# Refining a nanobody against a DnaB-like helicase domain

Target, a DnaB-like helicase N-terminal domain-containing protein from *Escherichia*: MAEVSVLCAYEAEQAVLGGLMLENERWDEVVLILNPDDFYVAPHRAIFRAMSELAVNGQPLDLITLSEHLEHQGRLDVLGGFAYLAELSKNTPSAANIMAYAGIVVEKSVLRQLQATGNTLIADVAAPNATSRDVLDTAERRLFVLAQNRTLRERTEASLSSALDTVLQQLESVL

Starting nanobody: DVQLVESGGGLVQPGGSLRLSCAASESISDDDDMAWYRQGPGEQRELVAVIWDGNAKGYADSVKGRFTISRDNAKNMVYLLMSNLRPEDTAVYYCNRWDEDPWGQGTQVTVSS

A model of the two together, with the target as the first chain:
């Protein structure tokens, strides 16, 4: 297996979650490119899901609201308790670079999915009664899904970046 | 629906040990997050332990240090090793995927002097 640091961006995951707790409104940007399953660290996936639940209900994502939500569900202890959520908030100095960190989390997620697809292919080839038709069909389907999801994320990021560049250029020309 | 069968419960004295087993009818991969829940007499269901991908584990404070969750994906099995049992651990224990309601009948654990 590859080292955790190669396939995981632990600090980037913490910075995304901490940044969302500091500036809740950044949720609308982050959720466009991140899903819970993009987080490598299992408690981080659960925390992001809890943030999604709060956001859907129009509630804040701050440390107190998030911890109370998880405690009500009986999940806070298993995720590291209030202390871990407080550490996420404390160790994140600002949300200014949150989208860059989200991009790193996404990139590592795609790499992990590619690795998993390769491992499944090797296992499928070695399986009893394997046929080249079935193994190839499965591998093609899995890679197609990965490629489609990556293309959608790239289009979304490019659209946002292009809109921002246009606004900045307009501001610069006025100045 | 997921088919999960819990077993291993029984009557045990305080301080005793039991190992609960959960057999899944579907393949359990390393990506599946599995959990044990329990519901005591007249109590709401509570989450007891979780095992996530990569063998990361989480426990309720009430069972930390006494219970150990584990899995054997080759056998499609999840286990809960319960040690130093107390009367308060008396409950029906359920296995399920993380974030899902229990579906099985569970296995009764009774801790009684």
């Amino acid at each position: 297996m590859a080292e955790v640091s190669v396939l995981c961006a632990y600090e980037a995951e913490q910075a995304v979650l901490g940044g969302l707790m500091l500036e809740n409104e950044r949720w609308d940007e982050v959720v466009l490119i991140l899903n819970p399953d993009d987080f490598y660290v299992a408690p981080h996936r659960a925390i992001f899901r809890a943030m999604s639940e709060l956001a859907v209900n129009g509630q804040p994502l701050d440390l107190i609201t998030l911890s109370e939500h998880l405690e009500h569900q009986g999940r806070l202890d298993v995720l590291g308790g209030f202390a871990y959520l407080a550490e996420l908030s404390k160790n994140t100095p600002s949300a200014a670079n949150i989208m860059a960190y989200a991009g790193i989390v996404v990139e590592k997620s795609v790499l992990r999915q590619l690795q998993a697809t390769g491992n499944t292919l090797i296992a499928d080839v070695a399986a009893p009664n394997a046929t080249s038709r079935d193994v190839l069909d499965t591998a093609e389907r899995r890679l197609f899904v990965l490629a489609q999801n990556r293309t959608l994320r790239e289009r979304t990021e490019a659209s946002l970046s292009s809109a921002l560049d246009t606004v900045l250029q307009q501001l610069e020309s006025v100045l | 629906d997921v088919q999960l069968v819990e077993s291993g419960g029984g009557l045990v004295q305080p301080g005793g040990s039991l190992r609960l087993s959960c057999a899944a009818s579907e393949s359990i991969s390393d990506d599946d997050d599995m959990a044990w829940y329990r519901q005591g007499p007249g109590e709401q269901r509570e989450l007891v332990a979780v095992i996530w991908d990569g063998n990361a584990k989480g426990y309720a404070d009430s069972v930390k240090g006494r219970f150990t969750i584990s899995r054997d994906n080759a056998k499609n099995m999840v286990y809960l090793l319960m040690s130093n049992l107390r009367p308060e651990d008396t409950a029906v224990y359920y296995c399920n995927r993380w974030d899902e309601d229990p579906w099985g009948q569970g296995t009764q654990v009774t801790v009684s002097s």

All structures and binding outcomes here are computed, not measured. Numbering is sequential along each chain, with no antibody scheme, and every replacement is in the nanobody.

The site is largely helical, with adjoining loops. The nanobody's Trp52 in CDR2 rests on target Ala42, Pro43, Val78 and Leu79. Asp33 in CDR1 and Asp53 in CDR2 form salt bridges with target Arg45. In CDR3, Trp98 lies against target Arg75 and Val78, and Asp99 pairs with Arg75. From the framework, Leu47 meets target Val78, and Asp61 makes a backbone hydrogen bond to target Asp77 despite their like charges.

This is our first working design, the one each variant is built from and compared with until another displaces it.

## Round 1: p.Asn55Asp, p.Ala56Ile, p.Gly58Ser, p.Asp99Glu

Next to the working design, this variant is predicted to bind worse. Originally, CDR2 positions 55 and 56 make no lasting contact, Gly58 grazes target Val78, and Asp99 pairs with target Arg75. The variant cannot be placed reliably, so no single replacement can be blamed. We keep the start.

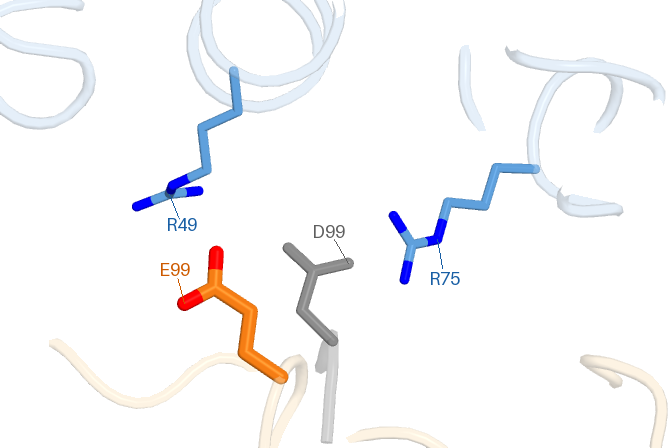
p.Asp99Glu overlaid on the earlier pose near target Arg49 and Arg75, with the old side chain gray, the new one orange and target residues blue. In every panel, a dashed line is a polar contact in that particular model; only those that persist from model to model count as bonds in the text.

## Round 2: p.Asp33Met, p.Asp53Asn, p.Trp98Tyr, p.Asp99Tyr

Honestly, this prediction looks like a step backward. The three acids that paired with target Arg45 and Arg75 become neutral, and the ring against target Val78 shrinks. No dependable pose emerges. Lost charge pairing is a plausible cause, though the changes cannot be separated. The start stays.

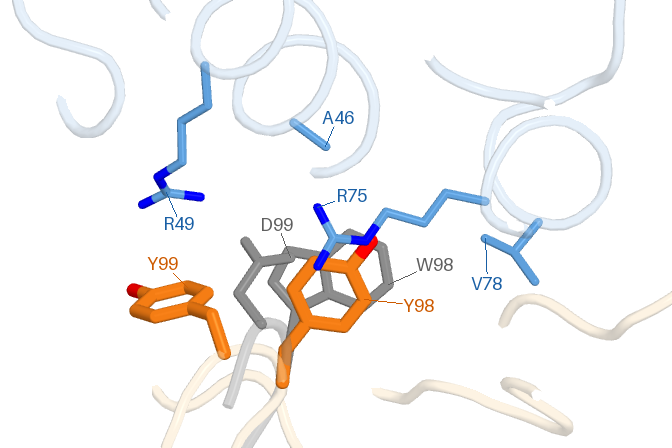
p.Trp98Tyr and p.Asp99Tyr overlaid on the earlier pose near target Arg49, Arg75 and Val78.

## Round 3: p.Tyr59Arg

Upon this replacement, the complex is predicted to form less readily. Tyr59 in CDR2 only brushes target Asp77 and Val78, yet arginine leaves the pose uncertain. Such faint contacts do not explain the loss. We retain tyrosine.

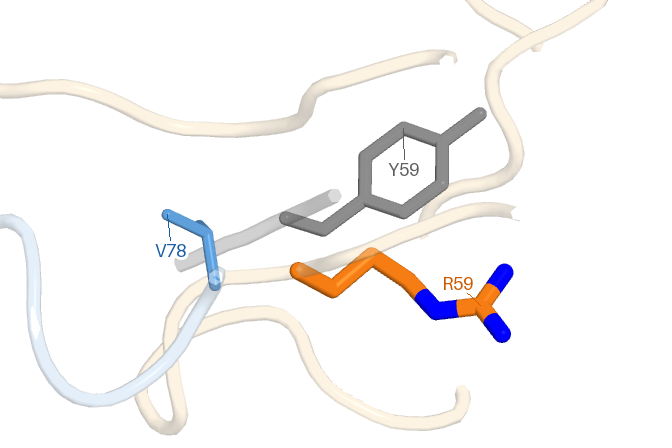
p.Tyr59Arg beside target Val78.

## Round 4: p.Val50Ala, p.Asn55Val, p.Lys57Pro, p.Asp99Glu

This combination is likely a large improvement. In CDR2, positions 50, 55 and 57 had no stable contacts. Now Val55 nestles against target Val41 and Ala50 grazes target Val78, while Pro57 stays out of contact. Glu99, one carbon longer than aspartate, bridges both target Arg49 and Arg75, although Trp98 leaves Arg75.

A new hydrophobic contact and an extra salt bridge could both help, but neither is isolated, and Glu99 also appeared in round 1's weaker variant. All four replacements enter the working design.

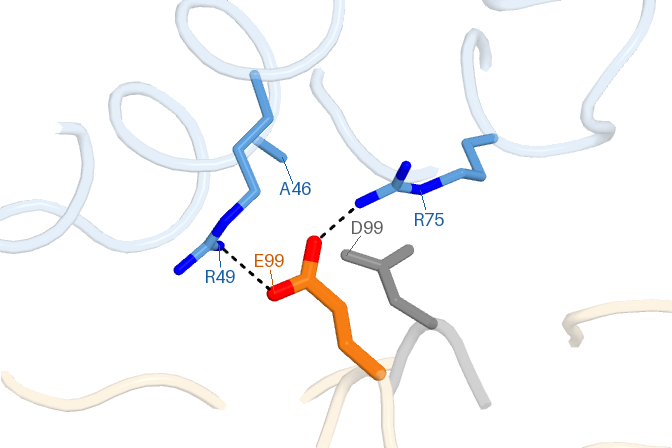
p.Asp99Glu with target Ala46, Arg49 and Arg75.

## Round 5: p.Val55Asp

Compared with the new working design, this variant is predicted to bind far worse. Valine sat against target Val41, whereas aspartate merely skims Tyr10 and Val41. The nanobody's Leu47 also loses target Arg75. A charged group probably gives up too much hydration on this nonpolar surface. Val55 stays.

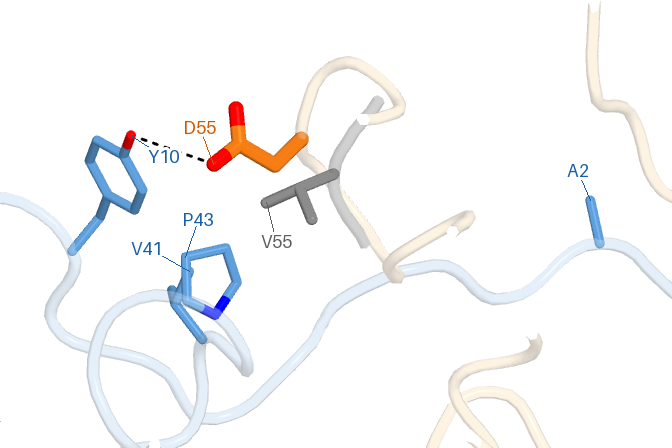
p.Val55Asp near target Tyr10, Val41 and Pro43.

## Round 6: p.Val55Pro

This one looks like a setback in the prediction. Proline preserves the contact with target Val41. Elsewhere, Asp33 gains target Ala42 and Asp53 gains target Tyr40, while Leu47 again loses target Arg75. Being nonpolar is apparently not enough, perhaps because proline's ring constrains the loop. We keep valine.

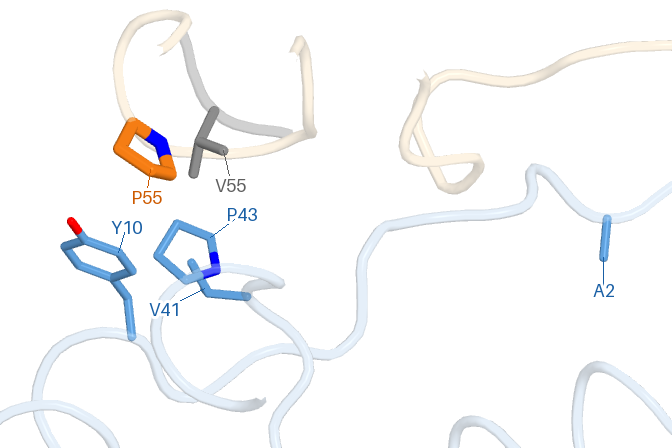
p.Val55Pro near target Tyr10, Val41 and Pro43.

## Round 7: p.Trp52Asn

With asparagine here, the modelled complex forms far less readily, and its pose becomes unreliable. Tryptophan's broad ring spanned target Ala42, Pro43 and Val78. A small polar side chain presumably cannot cover that hydrophobic patch. Trp52 stays.

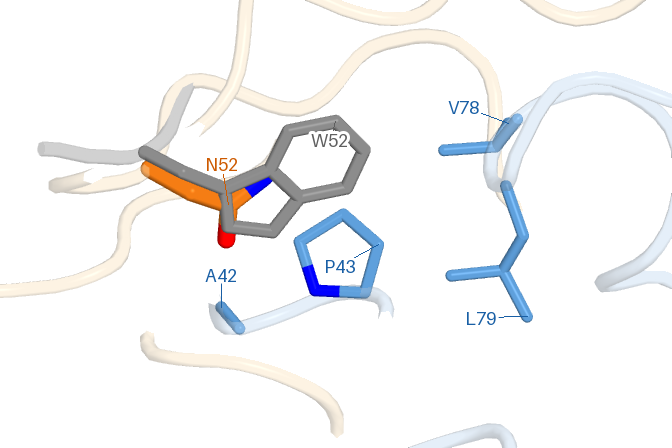
p.Trp52Asn overlaid on the earlier pose near target Ala42, Pro43, Val78 and Leu79.

## Round 8: p.Gly54Leu, p.Val55Ile, p.Gly58Lys, p.Tyr59Leu

This CDR2 set is likely a major setback. Leu54 reaches target Cys8 and Tyr40, where glycine made no lasting contact. Ile55 meets target Tyr10 and Pro43 instead of Val41, Lys58 leans on target Val78, and Leu59 loses tyrosine's faint contacts. Asp33 and Asp53 gain packing, while Trp98 leaves target Val78. Added contacts clearly do not guarantee a better prediction, and these identify no culprit. Nothing carries forward.

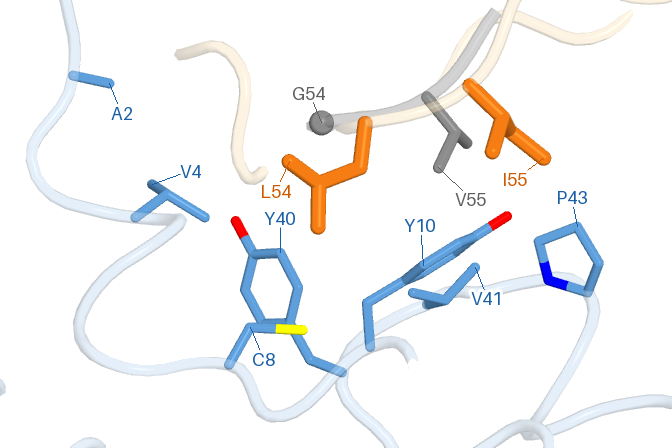
p.Val55Ile and p.Gly54Leu among target Cys8, Tyr10, Tyr40, Val41 and Pro43.

## Round 9: p.Gly54Lys

Next to the working design, this variant is predicted to bind about equally well. Lysine fills glycine's vacant space, lying along target Cys8, Tyr40 and Val41. Asp31 in CDR1 and Asp53 gain target Tyr40, and Asp33 gains target Ala42. The cost of confining a flexible, charged side chain may cancel these gains. The working design is unchanged.

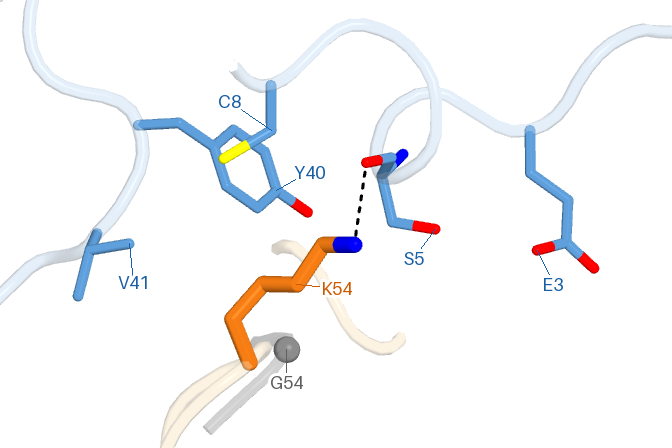
p.Gly54Lys near target Cys8, Tyr40 and Val41.

## Round 10: p.Glu99Lys

Honestly, the prediction makes this look like a big step backward. Glutamate paired with target Arg49 and Arg75, and lysine yields no trustworthy pose. Repulsion between a positive side chain and two arginines is the natural inference. Glu99 stays.

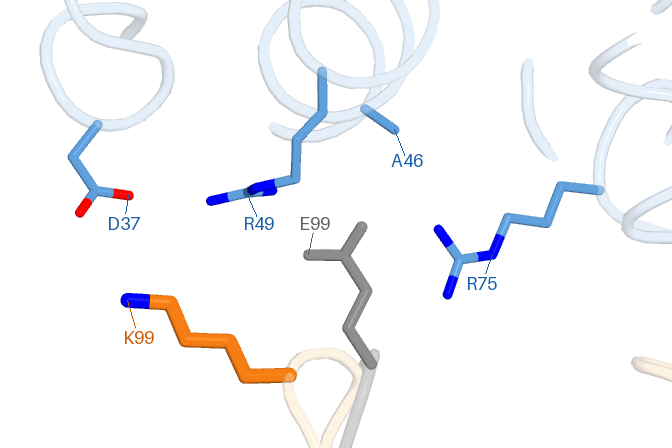
p.Glu99Lys near target Arg49 and Arg75.

## Round 11: p.Gly54Val

Upon this replacement, the complex is predicted to form more readily. Where glycine offered no side chain, valine fits against target Tyr10, Tyr40 and Val41. Its neighbor Val55 gains target Tyr10, and Asp31 and Asp53 gain target Tyr40, though Trp98 loses target Val78. Compact and uncharged, valine probably buries this surface at less cost than lysine. Val54 joins the working design.

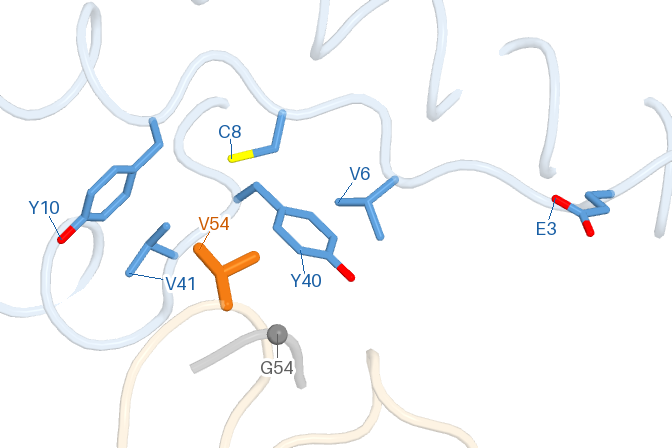
p.Gly54Val among target Tyr10, Tyr40 and Val41.

## Round 12: p.Val54Trp

Tryptophan is likely a setback. It keeps valine's contacts with target Tyr10 and Tyr40 and extends to Ser5 and Cys8, but gives up Val41. The bulky ring may spread over the surface without seating as closely. We keep Val54.

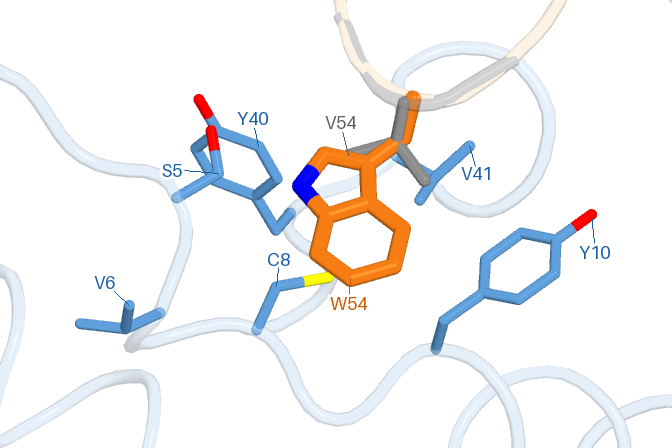
p.Val54Trp near target Ser5, Cys8, Tyr10, Tyr40 and Val41.

## Round 13: p.Asp31Tyr, p.Gly58Tyr, p.Tyr59Lys, p.Glu99Ala

Against the working design, this variant is expected to bind far worse. Previously, Asp31 rested on target Tyr40, positions 58 and 59 brushed target Val78, and Glu99 bridged target Arg49 and Arg75. Now no pose is convincing. Losing the acid at 99 may contribute, but any of the four could matter. None is kept.

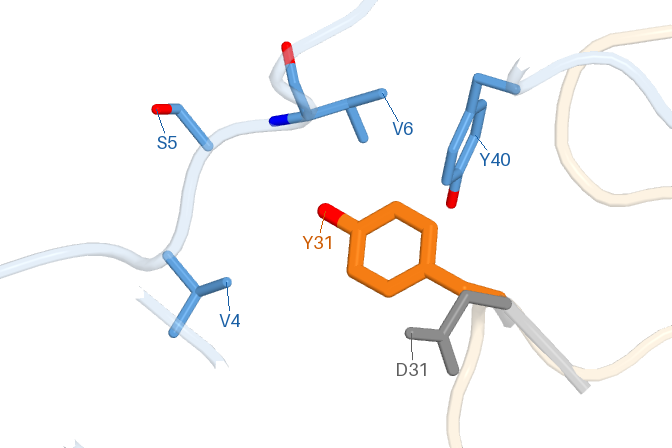
p.Asp31Tyr overlaid on the earlier pose near target Val4, Ser5, Val6 and Tyr40.

## Round 14: p.Glu99Asp

This reversion looks like a wash in the prediction. The shorter aspartate only just reaches target Arg49 and Arg75, where glutamate made two salt bridges. Together with round 10, this suggests that charge matters more than exact reach, and that round 4's gain may owe more to CDR2. Glu99 stays.

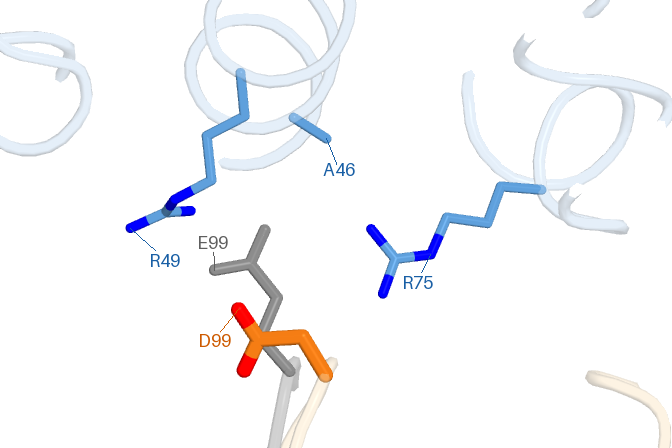
p.Glu99Asp with target Ala46, Arg49 and Arg75.

## Round 15: p.Gly58Lys

With lysine here, the modelled complex forms far less readily and has no reliable pose. Glycine's faint contact with target Val78 does not explain so large a loss. The position may lack room or need glycine's backbone freedom. This replacement may also have hurt round 8. Gly58 stays.

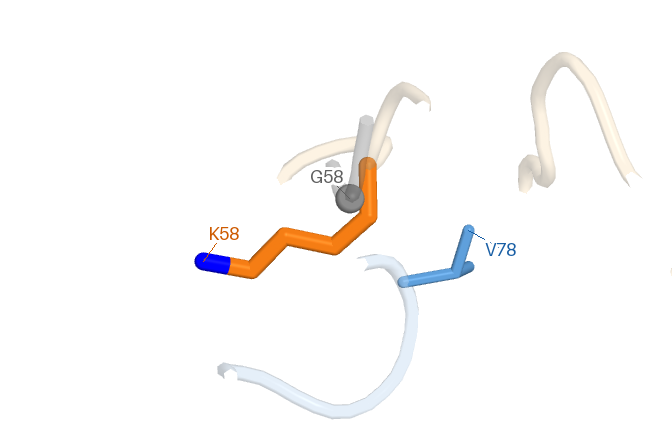
p.Gly58Lys beside target Val78.

## Round 16: p.Asp33Gln, p.Asp53Ile, p.Tyr59Arg, p.Trp98Ile

This set is likely a severe setback. It removes Asp33's salt bridge to target Arg45, Asp53's hydrogen bond to target Tyr40 and Trp98's ring against target Leu79. It also repeats p.Tyr59Arg, unfavorable alone in round 3. The pose is uncertain and blame cannot be divided, so the working design stands.

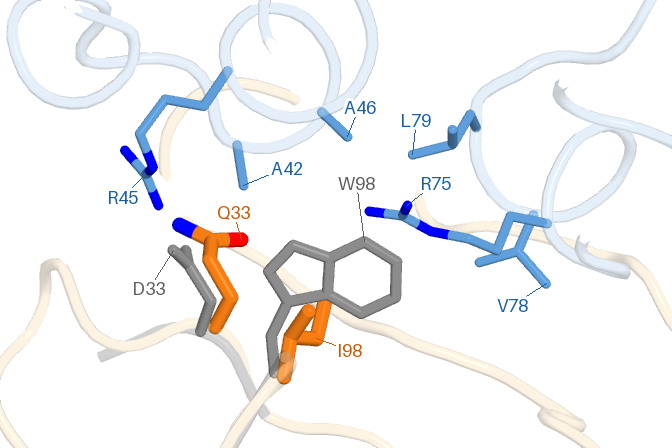
p.Asp33Gln and p.Trp98Ile overlaid on the earlier pose near target Arg45, Arg75, Val78 and Leu79.

## The resulting design

The best design overall comes from round 11 and carries p.Val50Ala, p.Gly54Val, p.Asn55Val, p.Lys57Pro and p.Asp99Glu. It is predicted to bind far better than the start, with a confidently modelled interface.

Final nanobody: DVQLVESGGGLVQPGGSLRLSCAASESISDDDDMAWYRQGPGEQRELVAAIWDVVAPGYADSVKGRFTISRDNAKNMVYLLMSNLRPEDTAVYYCNRWEEDPWGQGTQVTVSS

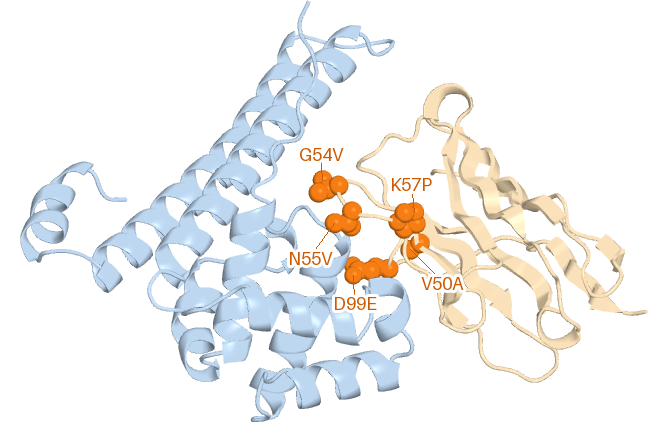
The whole final complex, with the target pale blue, the nanobody pale orange and side chains that differ from the start as orange spheres.

## What this target wants from a binder

The predictions favor a hydrophobic CDR2. Trp52 supplies a broad ring over target Ala42, Pro43 and Val78, while compact valines at 54 and 55 together cover target Tyr10, Tyr40, Val41 and Pro43. They also favor an acid at 99, either glutamate or aspartate, facing target Arg49 and Arg75.

Other contacts seem worth preserving, although none is tested alone: Asp33 with target Arg45, Asp31 and Asp53 with target Tyr40, Trp98 with target Leu79, Leu47 with target Arg75 and Val78, and Asp61 with target Asp77.

The predictions argue against asparagine at 52, tryptophan at 54, aspartate or proline at 55, and lysine at 99. They also disfavor lysine at 58 and arginine at 59, where glycine and tyrosine appear to matter despite making little contact.